Engineer: The starting design is a 64-residue minibinder against an Fe/B12 periplasmic-binding domain-containing protein from an Actinomycetota bacterium.

Target: MTFYHELDPTYFSVTSSTFIGQVYALLGLANIADEAEGAGSGYPQLSEEYILSQNPDLIFLADTKCCAQNIETVSERNGWNVLSAVSEGKIIELDDDIASRWGPRVVDFLEAIATAVEEMTALETVG

Starting binder: MTAREFLEYLRRNGQYDLLVELIENPEDEGLRDRILRVIQRNFGLSDSDMREVYRQVMRDIRNQ

Modelled complex:
């Protein structure tokens, strides 16, 4: 099960070497950013072409408050409607604050990811 | 995977503190249990190994 974590609408993301990336790894998600160009920085800017080619199962938006991104804006991006995560509604809107740093809010972040994993597992029994 | 192998993995990858945070202050026990079950499934831990993991974390919390 793969995912794309969006830090901002210019497609900055996180790798598994970062704190944020480690939270996803604990819950068993494979990070598309780990094999992207620039992954060595921990915070690569992914190309739109790369994201589309990887077709991540889940999209997590950490730019909802700062940058007004939501399920609707992602679905309206040119070419993004081909992503299975868009057509299947597997776009998770995060509170920017819960995904930004270490602290008691990390449990809220873990909850959001665990819920998405549980829903994907249930859907895969139909597919 | 055994409890020992799992805890070693978490420590090596800097993830042990995440597990401690999850267990230490559960605002909602049902939520904590759901998250722990996802983790358990991800790492292939038996119920007995998962109990050992929990016991070890609680021991570390008490020693802080």
């Amino acid at each position: 099960m793969t995912f794309y974590h969006e830090l901002d609408p210019t497609y900055f993301s996180v790798t598994s070497s970062t704190f944020i990336g480690q939270v996803y790894a604990l819950l068993g998600l494979a990070n598309i950013a780990d094999e992207a160009e620039g992954a060595g920085s921990g915070y690569p800017q992914l190309s739109e072409e790369y994201i589309l080619s990887q077709n991540p199962d889940l999209i997590f938006l950490a730019d909802t408050k700062c940058c007004a991104q939501n399920i609707e804006t992602v679905s309206e991006r040119n070419g993004w409607n081909v992503l299975s995560a868009v057509s299947e509604g597997k776009i998770i809107e995060l509170d920017d604050d819960i995904a930004s740093r270490w602290g008691p809010r990390v449990v809220d972040f873990l909850e959001a990811i665990a819920t998405a994993v549980e829903e994907m597992t249930a859907l895969e029994t139909v597919g | 995977m055994t409890a020992r192998e799992f805890l070693e993995y978490l420590r090596r990858n800097g993830q042990y503190d995440l597990l401690v945070e999850l267990i230490e202050n559960p605002e909602d026990e049902g939520l904590r249990d759901r998250i722990l079950r996802v983790i358990q499934r991800n790492f292939g831990l038996s119920d007995s190994d998962m109990r050992e993991v929990y016991r070890q974390v609680m021991r570390d919390i008490r020693n802080q």

How does it sit?

Analyst: Mainly on its second and third helices. Binder L18, I35, V38, I39 and F43 cover a hydrophobic patch including target F19, L26, L27, W102, L110 and A114. Binder Q15 and N42 add hydrogen bonds, and R34 forms a salt bridge with target E118. All structures and binding effects here are computed, not measured, and may be mistaken.

Engineer: Binder L10 grazes target L26, and D17 rests on target W102. Assume L10->W and D17->P are introduced. Is binding predicted to drop?

Analyst: Yes, it's predicted to drop, and no reliable pose emerges. Tryptophan may crowd the site, or proline may disturb helix 2; the pair can't be separated. The starting design remains the baseline, the best so far.

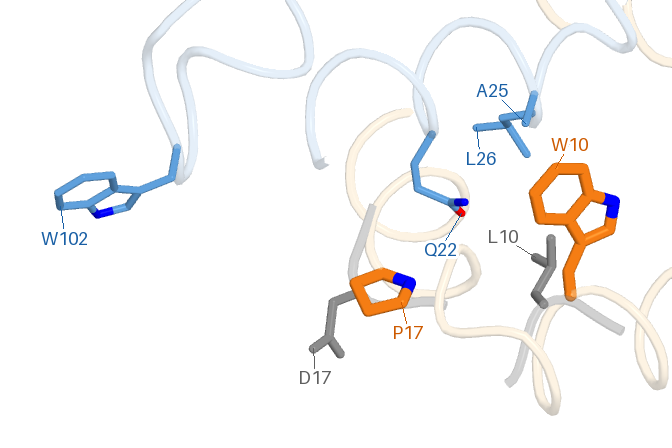
L10->W and D17->P near target Q22, A25, L26 and W102, with old side chains gray, new ones orange and target residues blue. In every panel, a dashed line is a polar contact in that particular model; only those that persist from model to model count as bonds in the text.

Engineer: Binder Q15 hydrogen-bonds to target Q22, while L18 contacts target F19, V23, L26, W102 and V106. Imagine a variant with Q15->L and L18->I. How would its affinity compare?

Analyst: Much higher, by prediction, making it the new baseline. L15 lies against target Q22 and A25, and I18 against F19, Q22 and L26. Binder L10 and L19 now reach target L26, and binder L22 reaches W102. Broader hydrophobic contact probably outweighs the lost hydrogen bonds, though neither substitution can be credited alone.

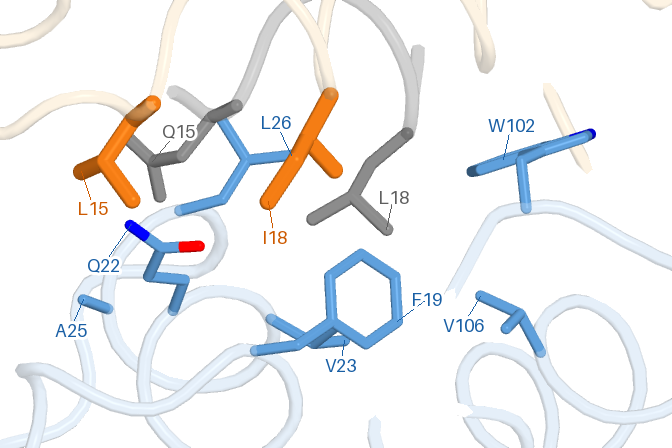
Q15->L and L18->I with target F19, Q22, V23, A25, L26, W102 and V106.

Engineer: Binder I18 now sits among target F19, Q22 and L26. Is the I18->W variant going to bind worse?

Analyst: Yes, far worse in the prediction, with no dependable pose. A space that accepts leucine or isoleucine is probably too tight for an indole ring.

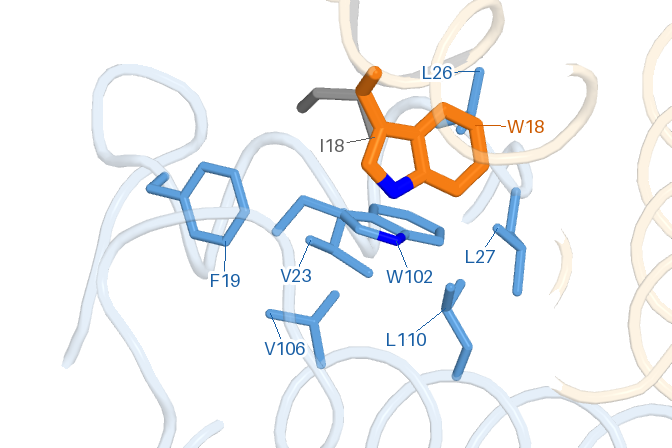
I18->W, overlaid on the baseline pose, with target F19, V23, L26, L27, W102, V106 and L110.

Engineer: Binder E8 has no lasting target contact, and N25 just brushes target W102. What is the expected affinity change for E8->A with N25->Q?

Analyst: A decrease. A8 stays out of contact and Q25 skims target P104. The binder shifts, and its L10, L15 and I18 each lose a contact. Why such peripheral substitutions move it is unclear.

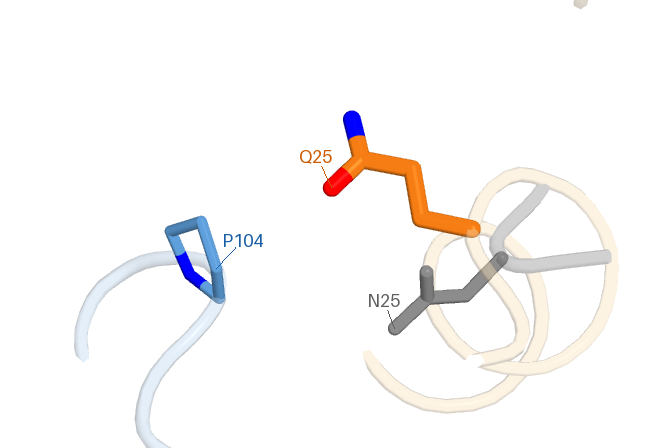
N25->Q near target P104, with the old binder overlaid on the new pose.

Engineer: Binder I39 touches target L26, and F43 touches target L26 and G28. Assume I39->L and F43->Y. Does predicted binding drop?

Analyst: Yes, it drops. L39 contacts target L26 and L27, and Y43 hydrogen-bonds to the backbone of target A25 and L26, but binder V38 loses target L27. The new bonds may not repay the altered packing.

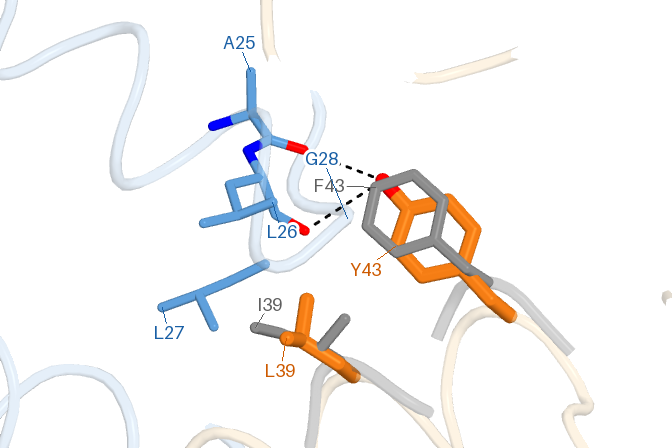
I39->L and F43->Y with target A25, L26, L27 and G28.

Engineer: Binder L22 leans on target W102, and I35 on target L27 and L110. Imagine only L22->I and I35->L differ from the baseline. How would affinity compare?

Analyst: It's predicted to be lower. I22 trades target W102 for L110, and L35 keeps only L110. Binder L10, L15 and I18 also lose contacts. The hydrophobic character is unchanged, so the position of the side-chain branch probably matters.

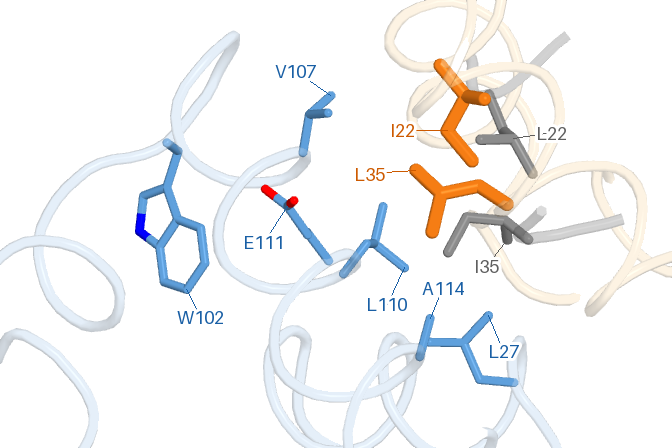
L22->I and I35->L with target L27, W102, V107, L110, E111 and A114.

Engineer: Back to binder F43, against target L26 and G28. Will F43->N bind worse?

Analyst: Yes, worse as modelled. N43 hydrogen-bonds to the target L26 backbone, but the pose moves, and binder I18 slides from target Q22 toward V106. As with tyrosine, an added hydrogen bond brings no gain, suggesting that nonpolar cover suits this edge.

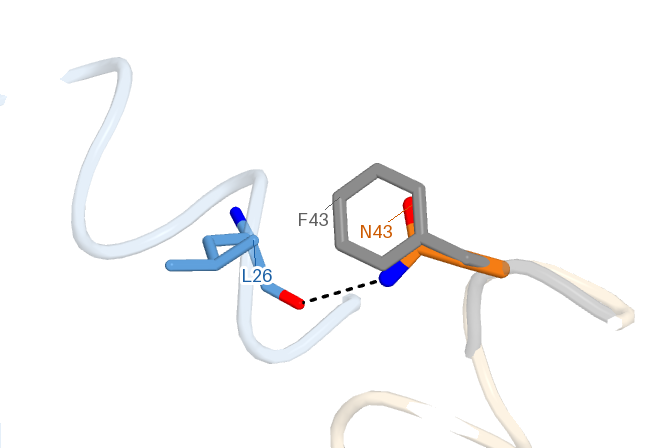
F43->N beside target L26, with the old binder overlaid on the new pose.

Engineer: Binder L19 lies against target L26. What affinity change is expected for L19->K?

Analyst: A large decrease, and the binder finds no convincing placement. Lysine probably puts an unpaired charge where a hydrophobic partner is needed.

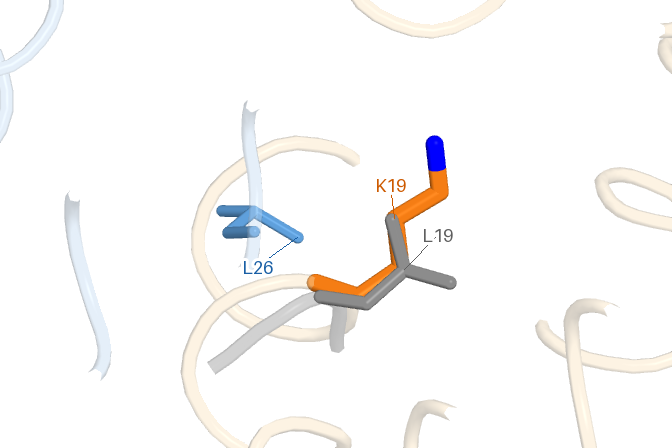
L19->K beside target L26.

Engineer: Binder V38 meets target L27, A114 and V117, while V57 makes no regular target contact. Assume V38->I and V57->A. Is binding predicted to drop?

Analyst: No, it's predicted to rise, and both enter the baseline. I38 keeps the same partners, A57 stays off the interface, and binder L31 gains target L110 while L10 loses target L26. Isoleucine's extra carbon may fill the space better, but an indirect effect of A57 is possible.

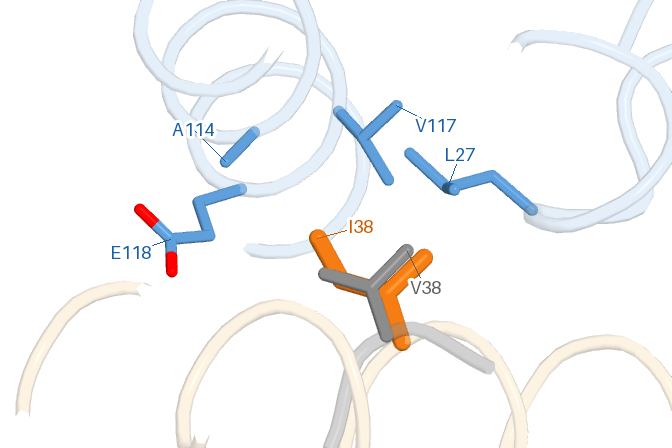
V38->I with target L27, A114, V117 and E118.

Engineer: Binder L31 covers target V107, L110 and E111. Imagine L31->D alone. How would affinity compare?

Analyst: Far lower, by prediction. D31 retains only target V107, the pose shifts, and binder I18 and E21 leave target W102. Aspartate likely removes hydrophobic cover while bringing a negative charge near target E111.

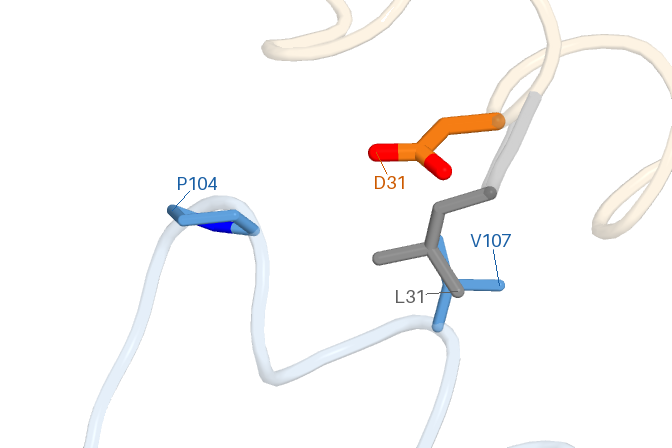
L31->D near target P104 and V107, with the old binder overlaid on the new pose.

Engineer: Binder N42 hydrogen-bonds to the backbone of target L27. Is N42->D going to bind worse?

Analyst: Yes, much worse in the model. D42 hardly reaches target L27 and G28, and the binder moves, pulling I18 off target Q22 and L26. Asparagine can donate a hydrogen bond to a backbone carbonyl and charged aspartate cannot, which probably explains it.

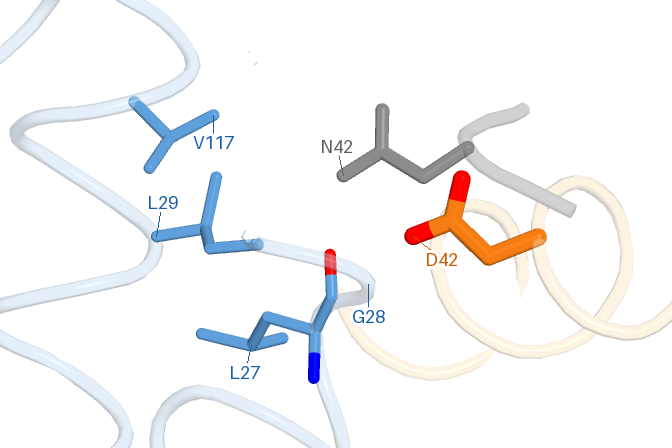
N42->D with target L27, G28, L29 and V117.

Engineer: Binder I39 still touches target L26. What is the expected change for I39->L by itself?

Analyst: A large decrease. L39 keeps that contact, but binder I18 and L19 lose target L26, and E21 loses W102. Isoleucine's shape may help seat helix 2, which would fit the earlier paired variant too.

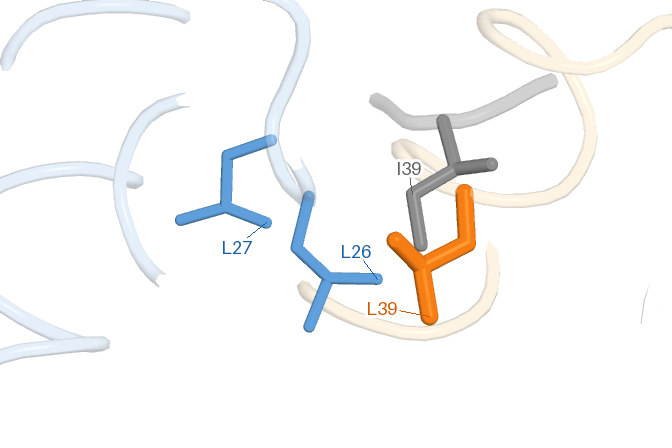
I39->L with target L26 and L27.

Engineer: Binder L15 rests on target Q22 and A25. R41 touches target T121 and forms a salt bridge with E124. Assume L15->A and R41->K. Does predicted binding drop?

Analyst: Yes, it drops. A15 contacts target L26 instead, K41 holds no consistent contact, and binder E21 and L22 lose target W102. Either the smaller side chain or the missing salt bridge could be responsible.

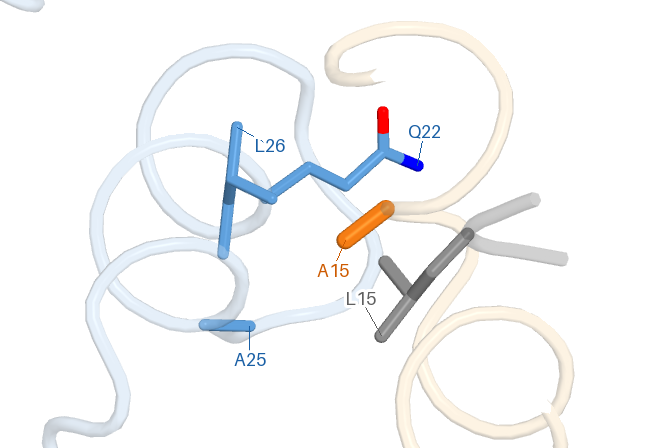
L15->A with target Q22, A25 and L26.

Engineer: Binder E21 lies on target W102. R34 forms salt bridges with target E111 and E118 and hydrogen-bonds to T115. Imagine E21->M with R34->K. How would affinity compare?

Analyst: It's computed to be far lower. M21 only grazes target G103, V106 and V107, K34 keeps just the E118 bridge, and the pose shifts. Lysine probably can't span the partners that arginine's broad guanidinium group reaches, though M21 may share the blame.

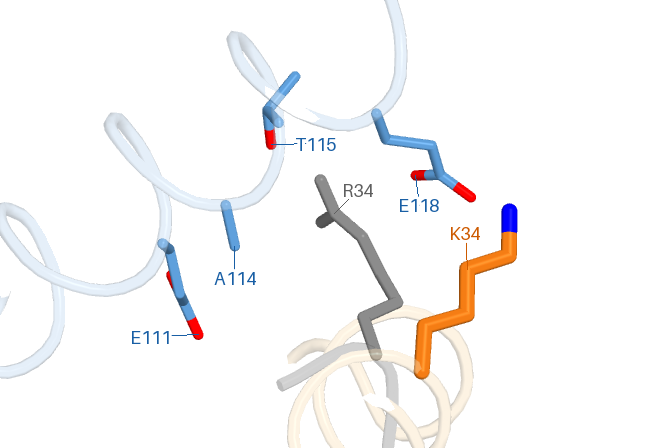
R34->K with target E111, A114, T115 and E118.

Engineer: Binder P26, in the loop after helix 2, has no persistent target contact. Will P26->V bind worse?

Analyst: No, it's predicted to bind far better, and becomes the baseline. V26 only brushes target W102, V107 and L110. However, binder G14 gains a backbone hydrogen bond to target Q22, E21 gains one to W102, and binder L22 reaches L110, although I18 and L31 shed some contacts. Removing proline's constraint may let the helices settle better.

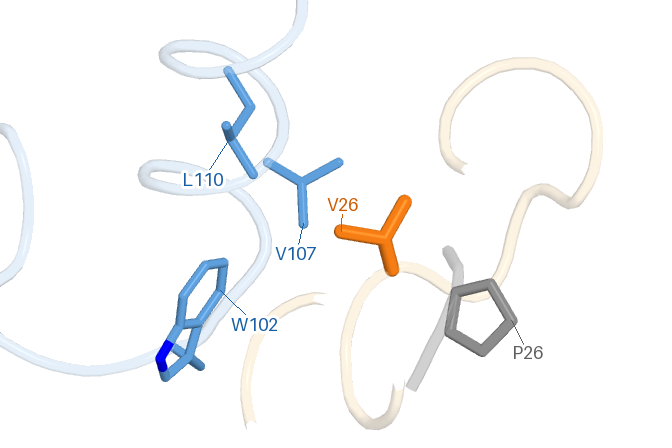
P26->V near target W102, V107 and L110.

Engineer: Binder L22 now contacts target W102 and L110. What change is expected for L22->I alone?

Analyst: A decrease. I22 keeps both partners, but binder I35 and I39 lose target L27. Branching next to the backbone may sit poorly in this helix.

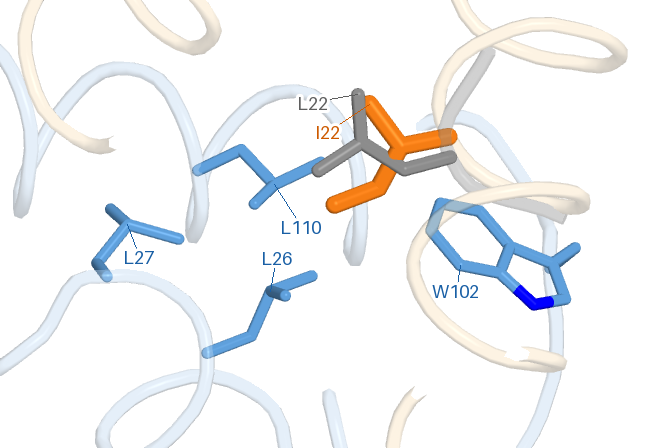
L22->I with target L26, L27, W102 and L110.

Engineer: Assume binder L22, on target W102 and L110, instead undergoes L22->S. Is binding predicted to drop?

Analyst: No, it's predicted to stay about level, so the baseline stands. S22 keeps only target W102, while binder V26 gains target V107. Binder I35 and I39 again lose target L27, so that loss alone doesn't explain isoleucine's result. This position seems to tolerate lost bulk better than misplaced bulk.

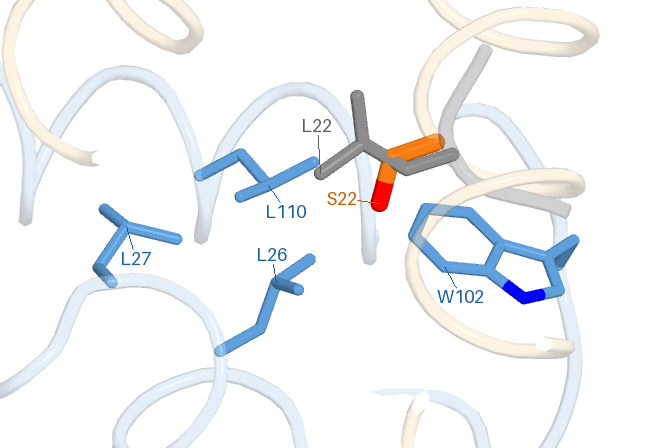
L22->S with target L26, L27, W102 and L110.

Engineer: Which design is best overall?

Analyst: The one carrying Q15->L, L18->I, P26->V, V38->I and V57->A. It is predicted to bind far better than the start, with a confidently modelled interface.

Final binder: MTAREFLEYLRRNGLYDILVELIENVEDEGLRDRILRIIQRNFGLSDSDMREVYRQAMRDIRNQ

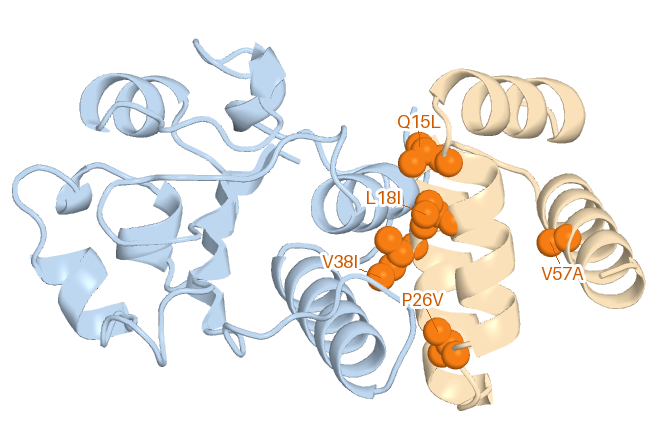
The final complex, with the target pale blue, the binder pale orange and side chains that differ from the start as orange spheres.

Engineer: What does this target want from a binder?

Analyst: The predictions favor closely fitted aliphatic side chains over its hydrophobic patch. That means binder L15, I18 and L19 around target F19, Q22, A25 and L26, and binder I35, I38 and I39 around target L26, L27, L110 and A114. They also favor leucine at binder 31, phenylalanine at 43 and valine over proline at 26.

At the rim, they favor binder N42 bonding to the target backbone, R34 engaging target E111, T115 and E118, and E21 on target W102. The evidence for positions 15, 21, 34, 35 and 38 comes only from paired substitutions.

They argue against a bulky ring at binder 18, lysine at 19, and aspartate at 31 or 42. Even swaps between leucine and isoleucine are predicted to cost affinity at 22 and 39, so a side chain needs the appropriate shape as well as the appropriate chemistry.